Side-chain replacements in an antibody against a Nitrospirota thioredoxin

The target is thioredoxin from an unclassified Nitrospirota bacterium: MKFFEILKKNAGANGKSNEITIINVDDHTFRTEVVQSDLPVLAYLWAEWCPSCIRQSKVIDEIAGTVSQKMRIVKINVDQSRQIVQLYSIRSIPTILLIRNGLELKRMVGCKSKRAIIKIVKQSLPVINFSATPALEDQLP

The starting antibody Fv, with heavy (H:) and light (L:) chains each numbered sequentially: VH: EVQLQQSGAELVKPGASVKLSCTASGFTITDYAMHWVKQRPEKGLEWIGRIYTRVGHIKYDPKFQDKATITADTSSNTAYLQLSSLTSEDTAVYYCAGGEHFQLPYWGQGTTLTVSS VL: DIQMTQSPASLSASVGETVTITCRASGNIDDKLAWYQQKQGKSPQLLVYNVDKLADGVPSRFSGSGSGTQYSLKINSLQPEDFGSYYCQHGGIYTLTFGGGTKLEIK

Predicted starting complex, target first:
Amino acid sequence: MKFFEILKKNAGANGKSNEITIINVDDHTFRTEVVQSDLPVLAYLWAEWCPSCIRQSKVIDEIAGTVSQKMRIVKINVDQSRQIVQLYSIRSIPTILLIRNGLELKRMVGCKSKRAIIKIVKQSLPVINFSATPALEDQLP
Amino acid sequence: EVQLQQSGAELVKPGASVKLSCTASGFTITDYAMHWVKQRPEKGLEWIGRIYTRVGHIKYDPKFQDKATITADTSSNTAYLQLSSLTSEDTAVYYCAGGEHFQLPYWGQGTTLTVSS
Amino acid sequence: DIQMTQSPASLSASVGETVTITCRASGNIDDKLAWYQQKQGKSPQLLVYNVDKLADGVPSRFSGSGSGTQYSLKINSLQPEDFGSYYCQHGGIYTLTFGGGTKLEIK
């Protein structure tokens, strides 16, 4: 009977430790997922009706696929997050906030390229790495 | 080329309703916000409201909330502005406008509405 | 809600002059400001977006600047085709607001 070996095989298959899961955050989960986070948080503010936000969301997904485990990425829908919008004085979308201990470190208003977001994150938090860096960041031998 | 083609001029009596149209070509209205803007003679631009047709999200300026109804028909790529209980204060040119962001790169030619006894 | 106060309401200038139109927001607008030109009898046309970005086809004699609550549109070396009305505009999350407009007359 191979039941025990099936359980070990399934447990080993869960070893995807390097991927960042993007969490949807609203007024109810904000304190737990953002304020109480031990990691800095890249918070993306958006709405379903916002066409540029849909394009920006794809860039956020790409960043999540390349960023080290030393940063948390969250998406905050402004239609469901009125307290968060007021707390950070959000006046437009899309907007990206870099947050540590609930405090805003950086604000990126409007659509931003992957390269632009990575640059600002690295400038603010040099310990955060990304697996696919821009060519200009690569030093020639 | 992007074009917003608006319906023709309207002459209506006070108390009536009117429905203005704006048909887009060169882009699909589900990809943009469609806005309506009022301009009375010798006056500036007043934003009426907008629709995001992908999810049916509509917002109005509060002073137009009880005057205007914005709708759209995605199969005909057309946005509509209905104005009710017309008065002389509704005499104006009405523009439709569209864009991806909260700026308006695309404008229709305007529809003149005259409300007269 | 954000209010946009535009000045001057009217302005006369000669061809070749440089003019500046200003727009003040009642609160911080995160640089979400646009400028439009409306020639007599025509629809508005986007000139500048995001404070200082020229829309396609707009001549380089137009420039935008500002931050926070104070913004300006500058027109260098006025041309005859530049007369008309100019509007600033802010776009918030849900609503848009236009300034009162500036009528530019060329003499």

All structures and effects described here come from computer predictions, not measurements, and may not reflect real binding.

The first mutant puts L:Y94F into the starting design, our baseline, and is predicted to shift binding unfavorably. In CDR-L3, L:Y94 rests against the target's W49 and hydrogen bonds to its D79 (target residues carry no prefix). Phenylalanine keeps the ring but lacks the hydroxyl, and the model no longer settles on a reliable complex. In this setting the bond to D79 probably helps hold the loop in place, and the tyrosine stays for now.

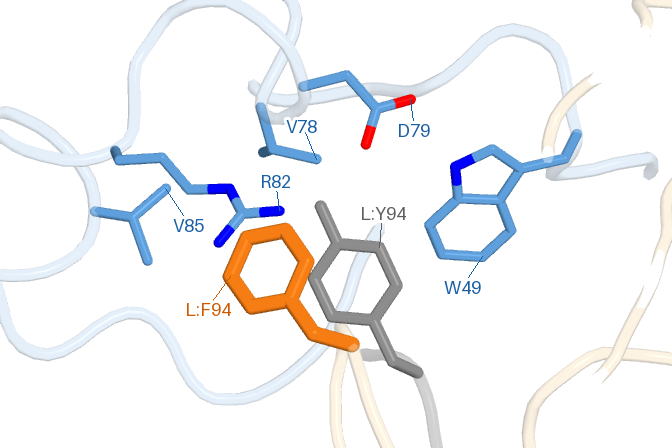
L:Y94F near target W49, V78, D79, R82 and V85, with the old side chain in gray, the new one in orange and the target's residues in blue. Here and below, any dashes link polar atoms that lie close in one sampled model; the text counts only contacts that most of the models share.

Set against the baseline, the L:I29E mutant is expected to bind much more weakly. L:I29, in CDR-L1, only grazes the target's R91. A glutamate near an arginine might look attractive, but the mutant cannot be placed on the target with any certainty. Such a light contact hardly explains the loss. Position 29 often points inward to support this loop, so a charge there may disturb its shape. The replacement is dropped.

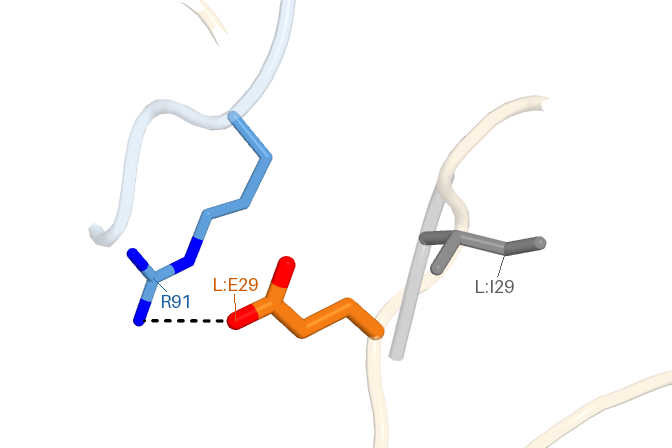
L:I29E beside target R91.

Carrying L:D30L, the binder forms a modelled interaction far weaker than the baseline's. L:D30, the next residue in CDR-L1, makes a salt bridge with R91 and lies against V109 on a target strand. Leucine is similar in size and could suit the valine, but it offers the arginine neither a charge nor a hydrogen bond. No dependable binding position emerges, which suggests that this spot needs a polar partner. The aspartate is kept.

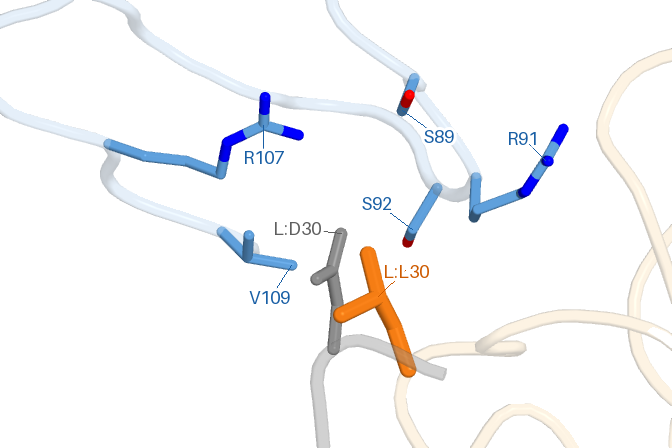
L:D30L with target S89, R91, S92, R107 and V109.

The next mutant combines H:H57D with L:Y94F, and it would seem that the pair leaves predicted affinity higher. In CDR-H2, H:H57 touched W49 and hydrogen bonded to it. The aspartate keeps the touch, loses the bond and sits near the like charge of D79. Meanwhile L:F94 leaves the tyrosine's partners, W49 and D79, for V78 and the helix residues R82 and V85, whose nonpolar portions suit a plain ring. Elsewhere, H:K59 now reaches W49 and forms a salt bridge with D79, L:D30 gains a hydrogen bond to S92, and H:Y52 loses touch with P51.

Since L:Y94F did worse alone, its effect evidently depends on position H:57. Perhaps the aspartate helps position H:K59, which takes over D79 from the missing hydroxyl. H:H57D is not tested by itself, so the gain belongs to the pair, and both enter the baseline.

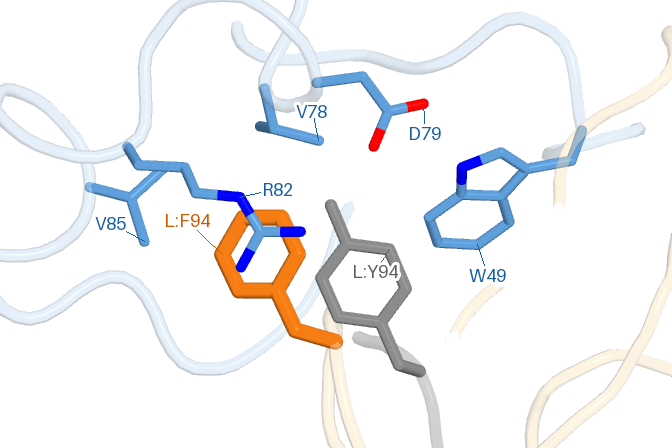
L:Y94F among target W49, V78, D79, R82 and V85.

For L:K32V, the computed verdict is strongly destabilizing for binding. The long side chain of L:K32, in CDR-L1, lies against the target's S92, whereas the short, branched valine hardly reaches it. H:H101 picks up a hydrogen bond to the backbone of W49, but that does not make up the difference. Reach seems to matter here, though the lost charge could matter too. The lysine remains.

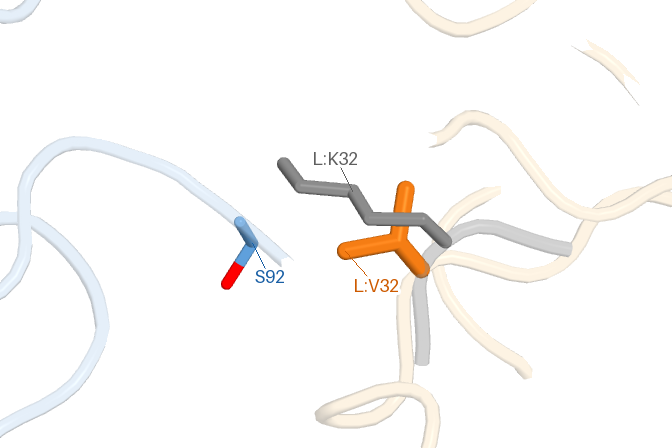
L:K32V next to target S92.

Together, L:D30E and L:I93F are predicted to be very unfavorable for binding. In the baseline, L:D30 touches R91 and V109 and hydrogen bonds to S92. L:I93, in CDR-L3, nestles among W49, V78 and the target loop running from I90 to I93. Both replacements add bulk, and the model finds no convincing arrangement of the complex. The ring may crowd a snug site, or the longer acid may overshoot S92, but this mutant cannot separate the two. Neither is kept.

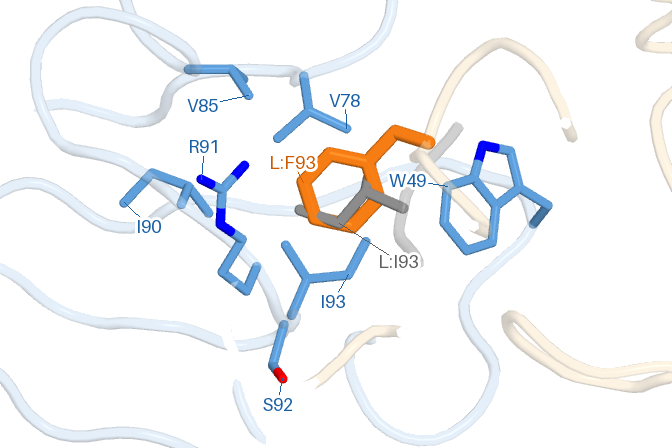
L:I93F amid target W49, V78, V85, I90, R91, S92 and I93.

Placed in the baseline, H:F102Y shifts predicted binding favorably. H:F102, in CDR-H3, leaned on W49. The tyrosine instead lies against S92 and hydrogen bonds to the backbone of the target's I93, while L:D30 adds a bond to the backbone of S92. Target loops often leave backbone groups free for a partner, and the new hydroxyl likely takes advantage of one, tying the heavy chain to the stretch the light chain already holds. This mutant becomes the baseline.

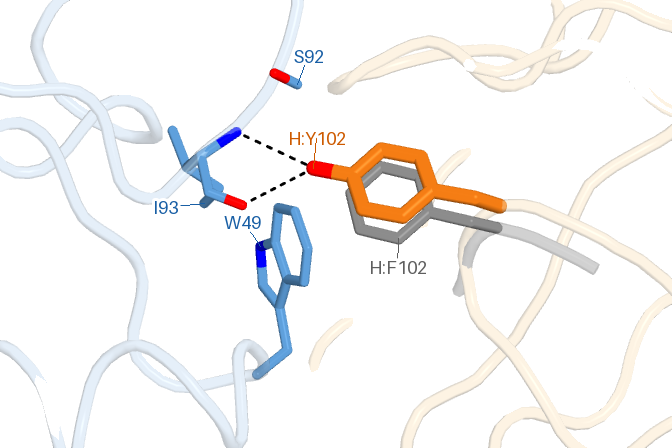
H:F102Y with target W49, S92 and I93.

With L:K32V made in this updated baseline, the mutant is expected to bind far more weakly. Again the valine only brushes S92. This time L:D30 also loses its hold on that serine, including the hydrogen bonds to its side chain and backbone. A large loss in both backgrounds suggests that the lysine supports this part of the interface, partly perhaps by steadying the nearby aspartate. L:K32 is retained.

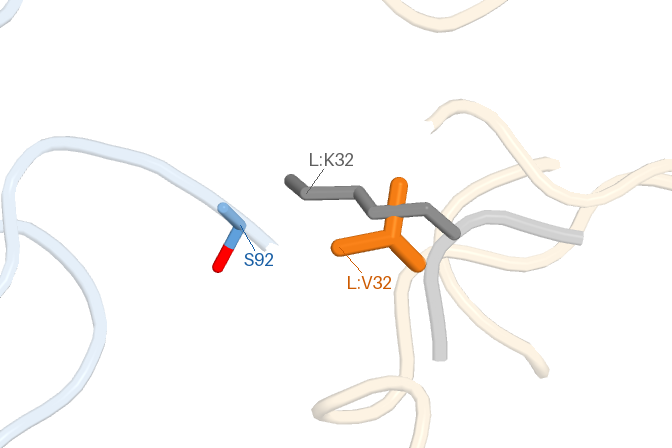
L:K32V and target S92.

With L:F94G, the binder's computed interaction with the target falls far below the baseline's. The phenylalanine covers V78, R82 and V85, and glycine has no side chain to put in its place. The model loses any clear sense of how the partners fit. Both the uncovered patch and a floppier CDR-L3 are plausible causes, and the ring stays.

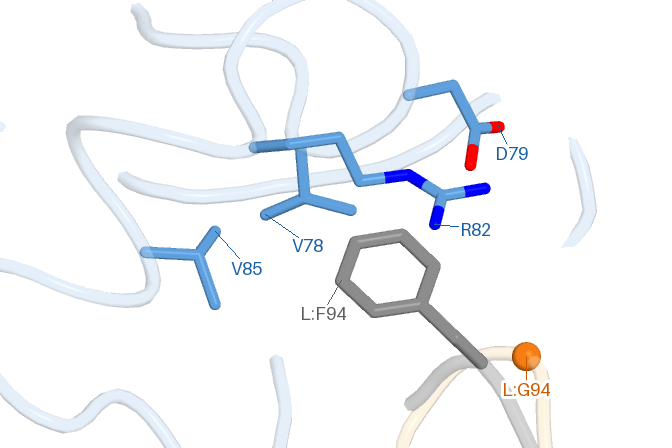
L:F94G, with the mutant laid onto the earlier design's pose, near target V78, D79, R82 and V85.

Next, L:I93V appears to leave predicted affinity much lower. Valine is just one carbon smaller and touches the same residues as the isoleucine: W49, V78, I90, R91 and S92. The visible losses are across in the heavy chain, where H:K59 and H:H101 come away from W49 and H:Y102 no longer rests against S92. The isoleucine's full volume may set how the whole antibody sits on the target, so that even a small trim loosens other contacts. The baseline keeps L:I93.

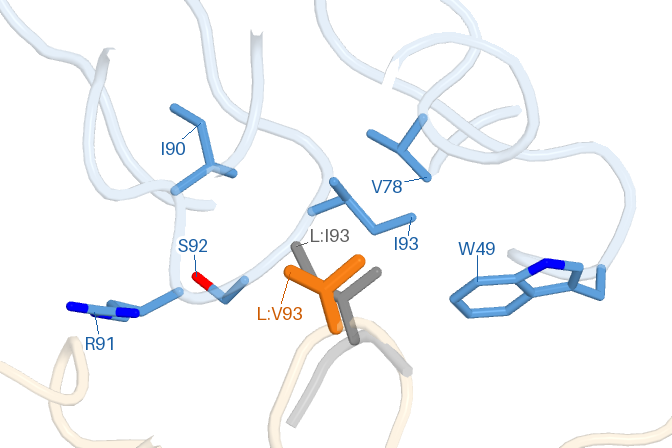
L:I93V among target W49, V78, I90, R91, S92 and I93.

The modelled verdict on H:R50W is that it destabilizes binding. H:R50, in CDR-H2, makes only a glancing contact with W49, and the tryptophan makes no lasting contact with the target at all. H:Y102 gains a contact with W49, but H:D57 and H:K59 both lose theirs. The broad, rigid ring probably disturbs the neighbors that cradle the target's tryptophan. It is not carried forward.

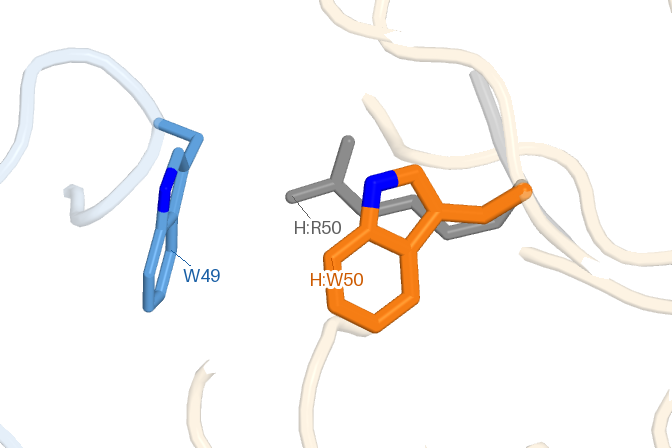
H:R50W near target W49.

H:Y52V is predicted to be favorable for binding. This CDR-H2 position rests against W49 with either side chain, and no other contacts change, so the contacts do not explain the gain. A compact hydrophobic group may simply fit beside W49 more easily than a large ring. The valine joins the baseline.

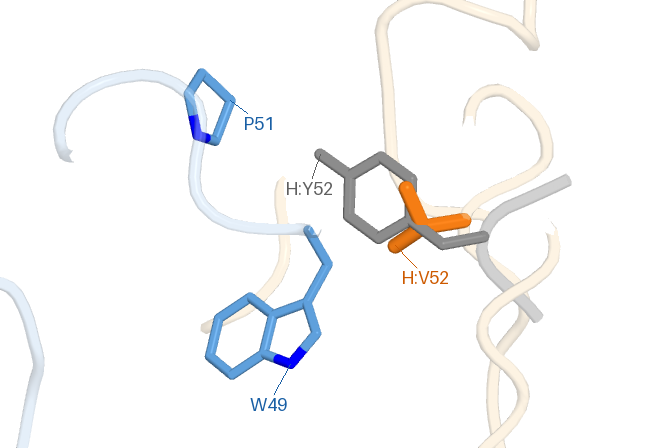
H:Y52V with target W49 and P51.

Introducing L:D30E and L:F94H together shifts computed binding sharply for the worse. In the baseline, L:D30 hydrogen bonds to the side chain and backbone of S92 and touches V109, while L:F94 lies against V78 and R82. The mutant yields no trustworthy complex. Glutamate may be too long for those bonds, and histidine too polar for the phenylalanine's patch. Both mutants containing L:D30E do badly, but each has another replacement, so the blame cannot be assigned. The baseline is unchanged.

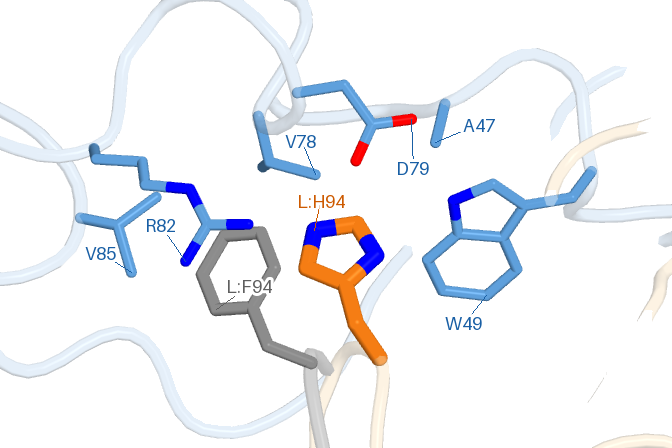
L:F94H, with the mutant laid onto the earlier design's pose, near target A47, W49, V78, D79, R82 and V85.

Compared with the baseline, the H:K59H mutant is expected to bind much more weakly. The lysine, in CDR-H2, lies along W49 and forms the salt bridge with D79. Histidine, shorter and mostly uncharged, gives up both and instead touches and hydrogen bonds to R82. The loop's contacts shift with it: H:V55 and H:D57 move from W49 to D79, and H:R54 meets E48. L:D30 also loses its bond to the backbone of S92. The new contacts seem a poor trade, especially with no lysine to offset the neighboring negative charges of H:D57 and D79. H:K59 stays.

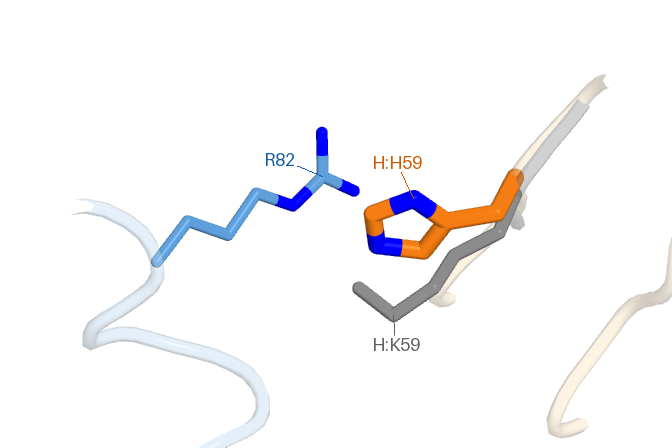
H:K59H beside target R82, with the old binder laid onto the new pose.

The best design overall carries H:Y52V, H:H57D, H:F102Y and L:Y94F. It has a confidently modelled interface and is predicted to bind far better than the starting antibody.

Its sequence is: VH: EVQLQQSGAELVKPGASVKLSCTASGFTITDYAMHWVKQRPEKGLEWIGRIVTRVGDIKYDPKFQDKATITADTSSNTAYLQLSSLTSEDTAVYYCAGGEHYQLPYWGQGTTLTVSS VL: DIQMTQSPASLSASVGETVTITCRASGNIDDKLAWYQQKQGKSPQLLVYNVDKLADGVPSRFSGSGSGTQYSLKINSLQPEDFGSYYCQHGGIFTLTFGGGTKLEIK

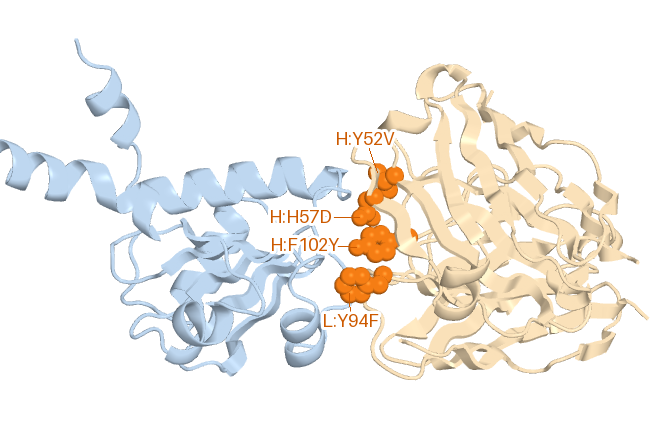
The whole final complex, with the target in pale blue, the binder in pale orange and the side chains that differ from the start as orange spheres.

On this thioredoxin, the predictions favor a binder that surrounds W49 and grips the loop from I90 to I93. Around W49 they favor compact side chains at H:52 and H:55, with H:D57 and H:H101 alongside and a long, positive lysine at H:59 that also pairs with D79. L:93 bridges W49 and the loop and does best as isoleucine. L:94 calls for an aromatic ring, with phenylalanine against V78 and R82 preferred when H:D57 accompanies it. Along the loop, the favored partners are polar: L:N28 bonding to R91 through backbone, a short aspartate at L:30 and a long lysine at L:32 for S92, and a tyrosine at H:102 for the backbone of I93.

The predictions argue against shortening L:32, L:93 or H:59, removing the ring at L:94, making L:30 hydrophobic, and putting an acid at L:29 or tryptophan at H:50. Glutamate at L:30, phenylalanine at L:93 and histidine at L:94 are also suspect, though they appear only in paired replacements.